The target is a tetratricopeptide repeat protein from Gammaproteobacteria, possibly a single domain of a larger chain. Its binding site is a helical surface with exposed phenylalanines among charged and polar side chains. The binder is a 126-residue nanobody (VHH).

Target sequence: MDTIIKQAIELRKEAKYQESRDLLATLLDDEKYAAKAHLHIAWSYDNQGKEQQAIEHYVLSLSGVLSSVERFDALFGLASTYRSLGLYAEALSYFEQTK

Starting nanobody: QVQLQESGGGLVQAGGSLRLSCAASGNIPIDTIMGWYRQAPGKERELVASILSESRTDYADSVKGRFTISRDNAKNTVYLQMNSLKPEDTAVYYCAAARFAGGFRAYREPSSYDYWGQGTQVTVSS

Structure prediction before any mutation:
Amino acid sequence: MDTIIKQAIELRKEAKYQESRDLLATLLDDEKYAAKAHLHIAWSYDNQGKEQQAIEHYVLSLSGVLSSVERFDALFGLASTYRSLGLYAEALSYFEQTK
Amino acid sequence: QVQLQESGGGLVQAGGSLRLSCAASGNIPIDTIMGWYRQAPGKERELVASILSESRTDYADSVKGRFTISRDNAKNTVYLQMNSLKPEDTAVYYCAAARFAGGFRAYREPSSYDYWGQGTQVTVSS
């Protein structure tokens, strides 16, 4: 499971975004890892500039089981993505939740 | 575009201290990660420390307990306090910045950063 995440990170860094998401999708049926997989899928969309899809996956991530560090990362990513869209009130609300 | 300018480098004896500053031109968004990297002659550029917020920092193992990264958002400036300096800390130190989207692990790699300063030399004599 951690190997799949590490591989997905490398693929995203190489701008192979769909390949990274395809690999992460194999984790979505595993209740223990689904939320973490959604977080990495959201980052992939975010890095590609596909903000709406990123938001959808940040939200899916936050609805599942995350560690406190992962929850921070998801809230921060959601806020940052709203800021990129010019939705500053939403961005501020989520940045406050990271505190 | 963001421009980064390092200052505070110099010559110091082993055991001494230096404080590096990195001033950013223009507004630095709240979702910006900033870091310090160093490069010794003949070596690859390597992470020293990075900061997203005062509670979210990362350090290379070789500098833990000796170096402290901090950030003053009002001044658009990041600092590196370097204590107990050793000759092996001799390098050009670079400031870097990027939008944070990918977790801290991704931002240990220099390729994850979009903006770089020109560097400041730190020389630690024995």

Residues are numbered sequentially along each chain, not by an antibody scheme. At the start, the binder's CDR1 lies against target F76, S80, R83 and F95, and CDR2 against target F72, D73 and F76, while CDR3 reaches target R12, D46, N47, F76 and S80.

All structures and binding effects here are computed, not measured. Each trial is compared with the parent sequence, meaning the best design up to that point.

## Trial 1: R99->N + F100->Y

In CDR3, R99 forms a salt bridge with target D46 and a hydrogen bond to target S80, while F100 rests against target F76. The predicted complex with R99->N + F100->Y is likely far looser than with the parent sequence. No reliable pose emerges. Asparagine lacks arginine's reach and charge, a plausible cause, though the tyrosine hydroxyl may also be unwelcome.

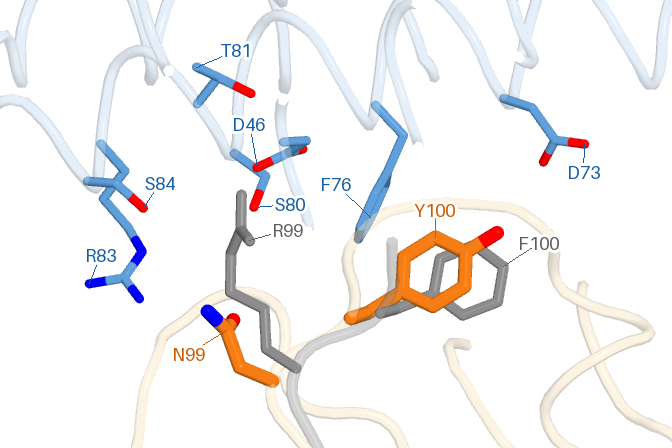
R99->N + F100->Y laid onto the parent pose, with old side chains gray, new ones orange and target residues, including D46, F76 and S80, blue. Only one of the repeated predictions is pictured each time, with dashes for its possible hydrogen bonds; only those that persist from model to model count as bonds in the text.

## Trial 2: I33->V + A106->E

I33 in CDR1 has no lasting contact with the target, and A106 in CDR3 only grazes target R12. By prediction, the I33->V + A106->E mutant should bind more avidly than the parent sequence, and both substitutions are carried forward. V33 still makes no steady contact, but E106 lies against target I9 and forms a salt bridge with target R12. The contacts suggest that the longer, acidic side chain helps by reaching a basic neighbor, although a contribution from V33 cannot be excluded.

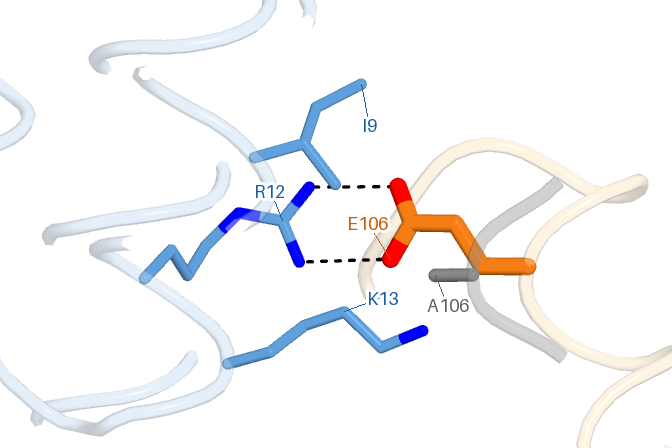
A106->E beside target I9, R12 and K13.

## Trial 3: P29->Y + E106->S

P29 in CDR1 sits against target R83, and binder E106 engages target I9 and R12. Once P29->Y + E106->S is made, the binder is expected to grip far more loosely than the parent sequence does. Y29 still meets target R83, whereas S106 holds neither former partner. Serine is probably too short and lacks the needed charge, and losing proline may also relax CDR1.

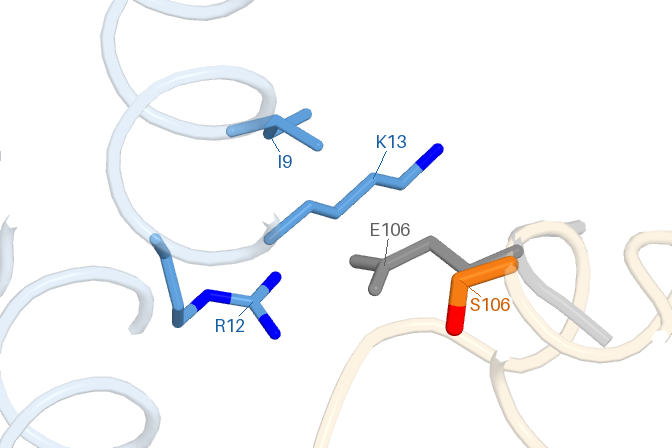
E106->S beside target I9, R12 and K13.

## Trial 4: R56->F + F100->V

R56 in CDR2 lies along target F72 and pairs with target D73, while binder F100 touches target D73 and F76. The modelled complex with R56->F + F100->V is likely much looser than with the parent sequence. The binder cannot be placed with confidence. Phenylalanine cannot supply a salt bridge and valine covers less surface than a ring, so either could be responsible.

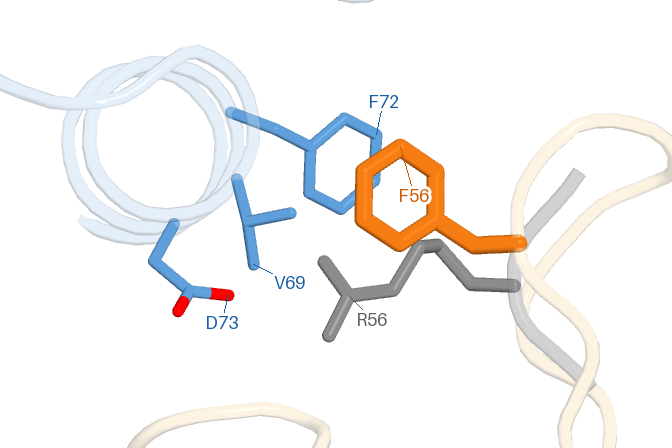
R56->F near target V69, F72 and D73.

## Trial 5: L52->F + S112->N

L52 in CDR2 nestles against target F72 and F76, and S112 in CDR3 just brushes target K13. The L52->F + S112->N mutant is predicted to bind far less avidly than the parent sequence. Its pose is uncertain. A ring at position 52 may crowd the target's phenylalanines, though its effect is not separated from that of N112.

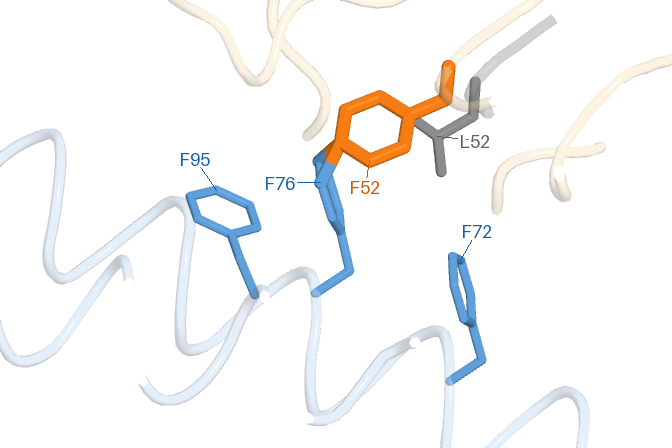
L52->F near target F72, F76 and F95.

## Trial 6: I30->F + E106->G

I30 in CDR1 contacts target F95, while binder E106 contacts target I9 and R12. With I30->F + E106->G in place, the predicted grip is much looser than that of the parent sequence. No dependable arrangement is found. Glycine removes the side chain that paired with target R12 and may make CDR3 more mobile, and the larger F30 may fit poorly too.

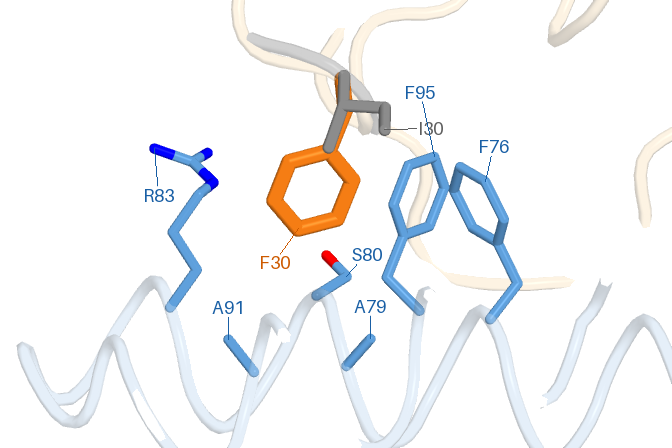
I30->F near target F76, R83 and F95.

## Trial 7: D31->W + F100->L

D31 in CDR1 touches target F76, hydrogen-bonds to target S80 and forms a salt bridge with target R83. Binder F100 lies against target D73 and F76. The computed complex with D31->W + F100->L is likely far looser than with the parent sequence.

L100 keeps the same neighbors, but W31 finds no steady partner. Binder I30 also leaves target F95, and binder E106 leaves target I9. A salt bridge appears between binder E109 and target K13, and binder R99 no longer sits near the like charge of target R83. These changes apparently cannot offset the lost contacts.

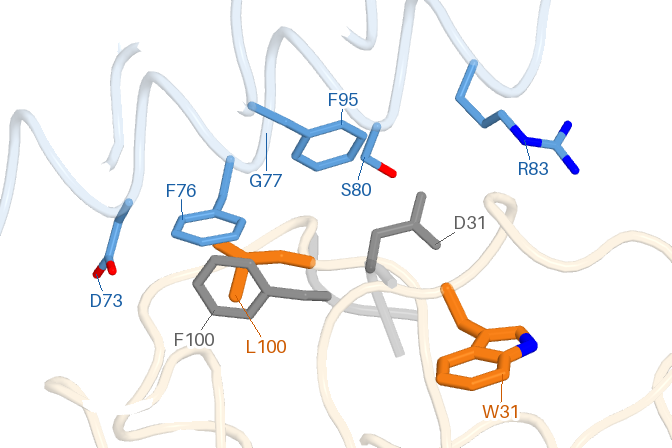
D31->W + F100->L with target D73, F76, S80 and R83.

## Trial 8: G102->F + G103->F

In CDR3, G102 lightly touches target R12 and W43, and G103 skims target W43 and D73. The G102->F + G103->F mutant is expected to bind much less avidly than the parent sequence. It has no well-defined pose. Glycines allow tight turns and close backbone approach, so there may be no room here for two rings.

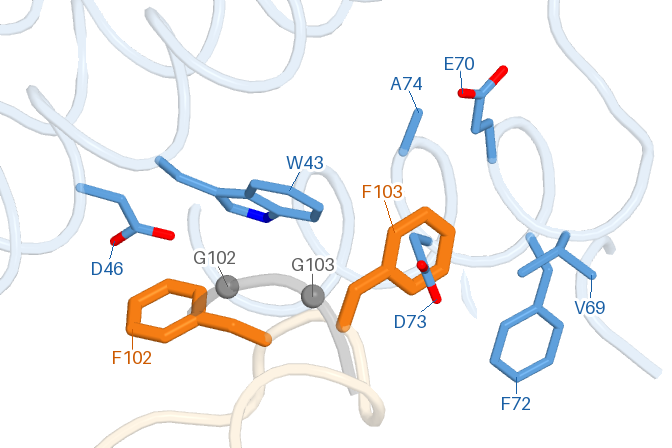
G102->F + G103->F laid onto the parent pose near target W43, D46, F72 and D73.

## Trial 9: I30->D + D31->Y

Binder I30 meets target F95, and binder D31 engages target F76, S80 and R83. Once I30->D + D31->Y is made, the binder is predicted to grip more loosely than the parent sequence does. The pose shifts, leaving D30 without a steady contact and Y31 grazing target N47. Binder P29, L52 and R99 lose their links to target R83, F72 and S80, respectively. Moving the acid one position along probably mismatches both sites, offering charge to a hydrophobic partner and withdrawing it from a basic one.

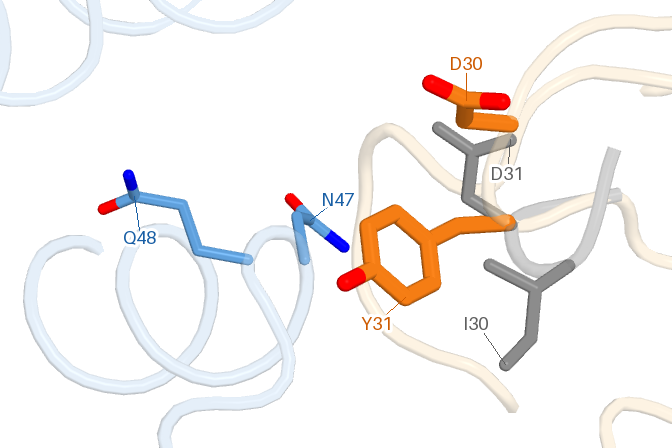
I30->D + D31->Y near target N47 and Q48, with the parent binder laid onto the new pose.

## Trial 10: A101->L + E106->W

In CDR3, the backbone of A101 hydrogen-bonds to target N47, and E106 reaches target I9 and R12. The predicted complex with A101->L + E106->W is likely much looser than with the parent sequence. The binder's placement is unresolved. Tryptophan cannot replace the salt bridge, which fits the earlier losses at position 106, but the effect of leucine alone is unknown.

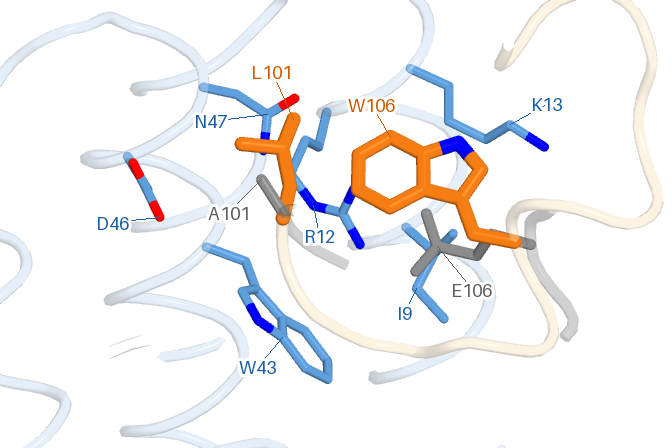
A101->L + E106->W laid onto the parent pose near target I9, R12, D46 and N47.

## Trial 11: L52->I + S53->F

In CDR2, L52 rests on target F72 and F76, while S53 has only a glancing contact with target F72. By prediction, the L52->I + S53->F mutant should bind less avidly than the parent sequence. I52 keeps both partners, and F53 reaches target F76 and F95. However, binder R56 loses its salt bridge with target D73, and binder E106 comes off target I9. The added hydrophobic contact seems to cost more elsewhere than it returns.

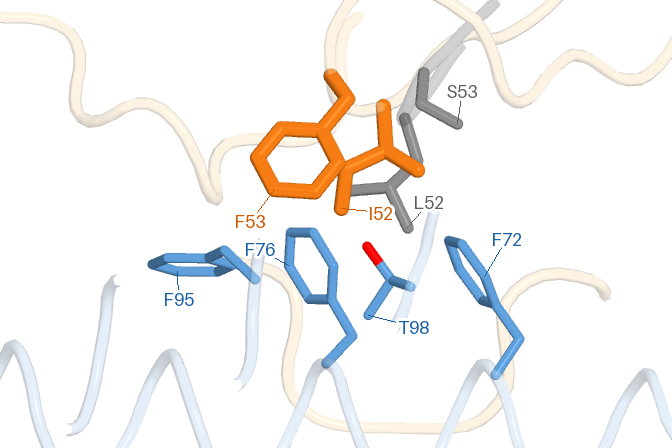
L52->I + S53->F with target F72, F76 and F95.

## Trial 12: R56->Y + E106->Q

Binder R56 contacts target F72 and D73, and binder E106 contacts target I9 and R12. After R56->Y + E106->Q, the binder is expected to hold the target far more loosely than the parent sequence does. No trustworthy pose results. Both replacements remain sizeable and able to hydrogen-bond, which suggests that charge matters at one or both positions.

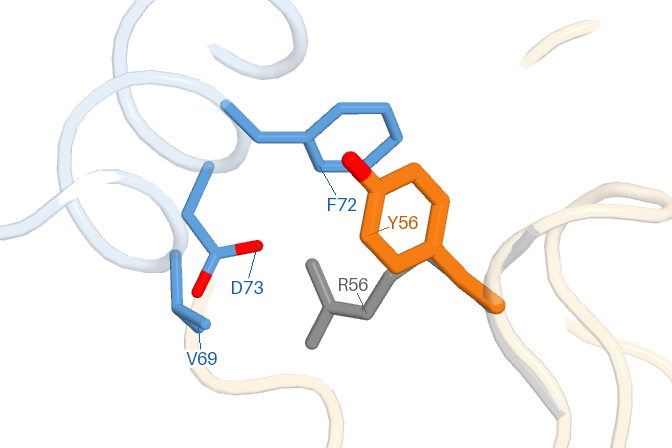
R56->Y laid onto the parent pose near target V69, F72 and D73.

## Trial 13: D31->S + F100->L

Binder D31 sits against target F76 and bonds to target S80 and R83, while binder F100 covers target D73 and F76. The modelled complex with D31->S + F100->L is likely far looser than with the parent sequence. Its geometry is too uncertain to assign contacts. Serine stays polar but gives up the charge facing target R83, and leucine may be a poor stand-in for the ring.

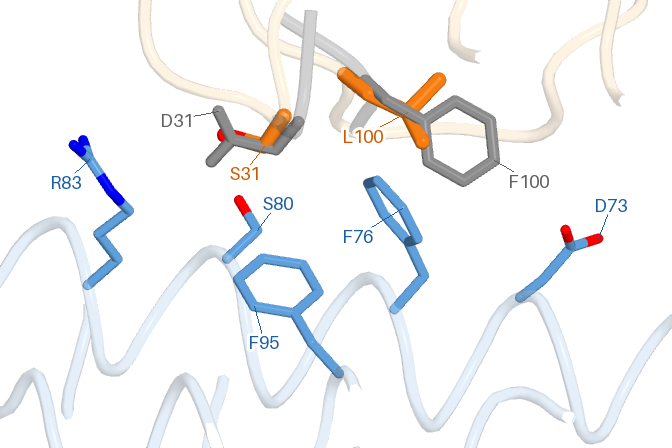
D31->S + F100->L with target D73, F76, S80 and R83.

## Trial 14: D31->T + E109->Q

Binder D31 engages target F76, S80 and R83, whereas E109 in CDR3 scarcely reaches target K13. The D31->T + E109->Q mutant is predicted to bind far less avidly than the parent sequence. It settles into no clear pose. Both substitutions remove an acid near a basic target residue, and the closer involvement of D31 makes its loss the likelier cause.

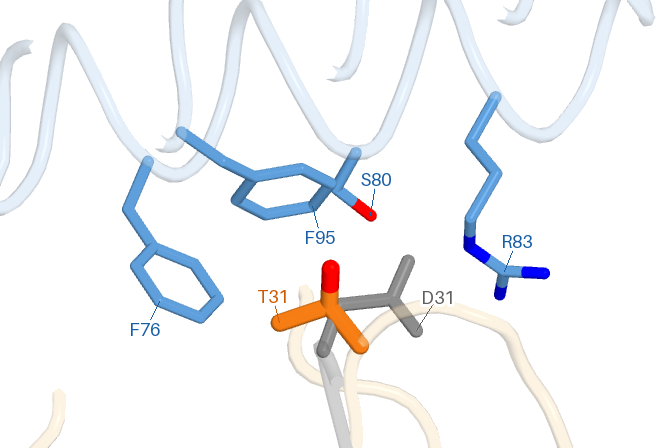
D31->T laid onto the parent pose near target F76, S80, R83 and F95.

## Trial 15: I30->W + D31->Y

In CDR1, I30 touches target F95, and D31 touches target F76, S80 and R83. Once I30->W + D31->Y is made, the computed grip is looser than that of the parent sequence.

W30 lies against target R83 and F95, Y31 spreads over target F76, S80, R83 and F95, and binder A101 gains contact with target D46. Yet position 31 loses its hydrogen bond and salt bridge, and binder L52 leaves target F72. Binder R99 moves clear of target R83 but stops bonding to target S80. Broad aromatic contact appears not to repay the lost polar bonds.

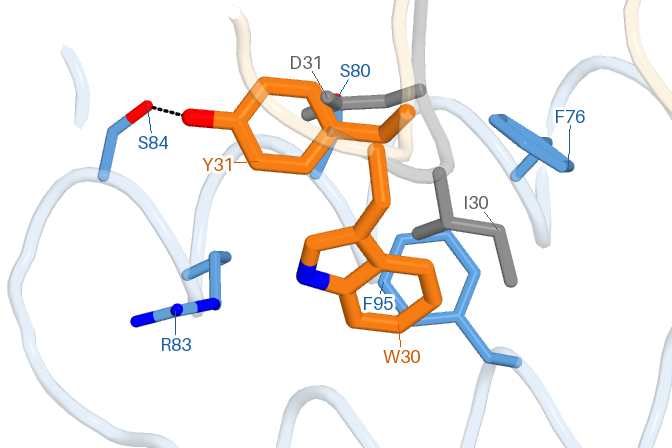
I30->W + D31->Y with target F76, S80, R83 and F95.

## Trial 16: A101->R + F104->Q

In CDR3, A101 bonds through its backbone to target N47, and F104 brushes target D73. The predicted complex with A101->R + F104->Q is likely tighter than with the parent sequence, and both substitutions are carried forward.

R101 keeps the backbone bond and now lies against target D46 and N47, while Q104 still only brushes target D73. Binder R99 gains a hydrogen bond to the backbone of target S80. A long, basic side chain plausibly suits this acidic and polar patch, although R101 shows no salt bridge and Q104 may share the credit.

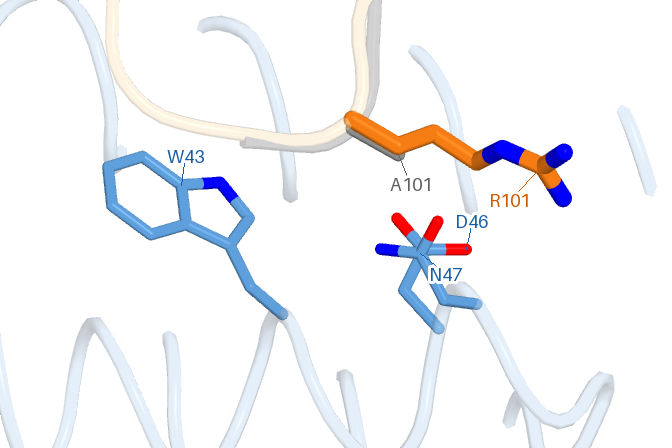
A101->R beside target W43, D46 and N47.

## Trial 17: R99->G + R101->W

Binder R99 bonds to target D46 and S80 while lying near the like charge of target R83, and binder R101 contacts target D46 and N47. The R99->G + R101->W mutant is expected to bind much less avidly than the parent sequence. No convincing pose is found. Removing both arginines around target D46 probably outweighs any relief from repulsion.

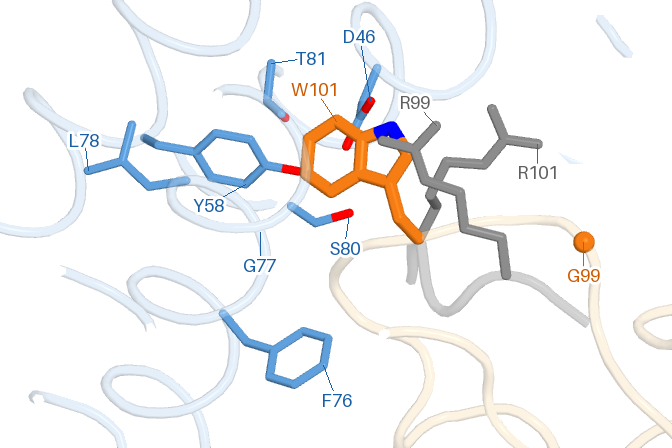
R99->G + R101->W laid onto the parent pose near target D46, F76 and S80.

## Trial 18: E54->P + R105->S

Neither E54 in CDR2 nor R105 in CDR3 touches the target consistently. With E54->P + R105->S, the binder is predicted to grip about as tightly as the parent sequence, which is retained. P54 and S105 make no steady contact either, which probably explains why such different side chains are tolerated.

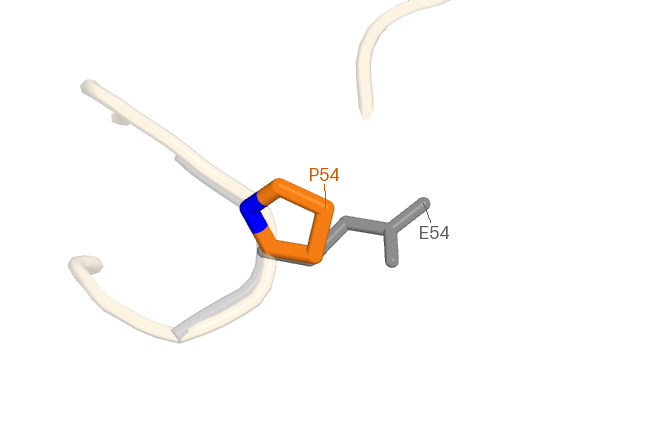
E54->P, with no target residue close enough to be drawn.

## Trial 19: S53->V + F100->L

Binder S53 grazes target F72, and binder F100 rests against target F76. The modelled complex with S53->V + F100->L is likely far looser than with the parent sequence. The pose is unreliable. Leucine may match the target's ring less well than phenylalanine does, or the branched valine may disturb CDR2.

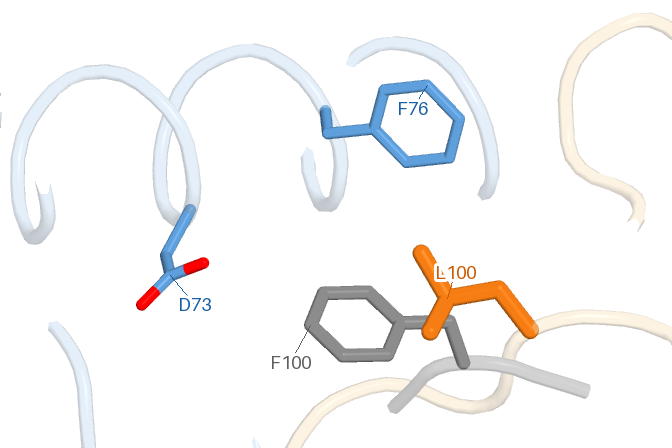
F100->L beside target D73 and F76.

## The resulting design

The best design comes from trial 16 and carries I33->V + A101->R + F104->Q + A106->E. It is predicted to bind far better than the starting nanobody, with moderate confidence in the modelled interface.

Final sequence: QVQLQESGGGLVQAGGSLRLSCAASGNIPIDTVMGWYRQAPGKERELVASILSESRTDYADSVKGRFTISRDNAKNTVYLQMNSLKPEDTAVYYCAAARFRGGQREYREPSSYDYWGQGTQVTVSS

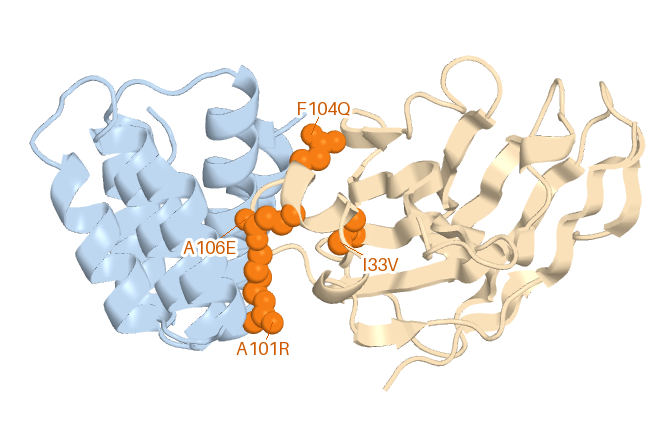
The whole final complex, with the target pale blue, the binder pale orange and side chains that differ from the start shown as orange spheres.

## What this target wants

The predictions favor modest hydrophobic contacts flanked by matched charges. Because substitutions came in pairs, the preferences of single positions are inferred. Binder I30, L52 and F100 cover the patch formed by target F72, F76 and F95, with aliphatic side chains favored at 30 and 52 and phenylalanine at 100.

Around that patch, the predictions favor an acid at binder 31 for target S80 and R83, and another at 106 for target R12, long enough to touch target I9. They favor arginine at binder 56 for target F72 and D73, at 99 for target D46 and S80, and at 101 for target D46 and N47.

Both predicted gains came from changing positions whose side chains did little at the interface while keeping the existing salt bridges. The predictions argue against trading those bridges for neutral or aromatic side chains, and against adding bulk at binder 52 and 53 or at the glycines 102 and 103.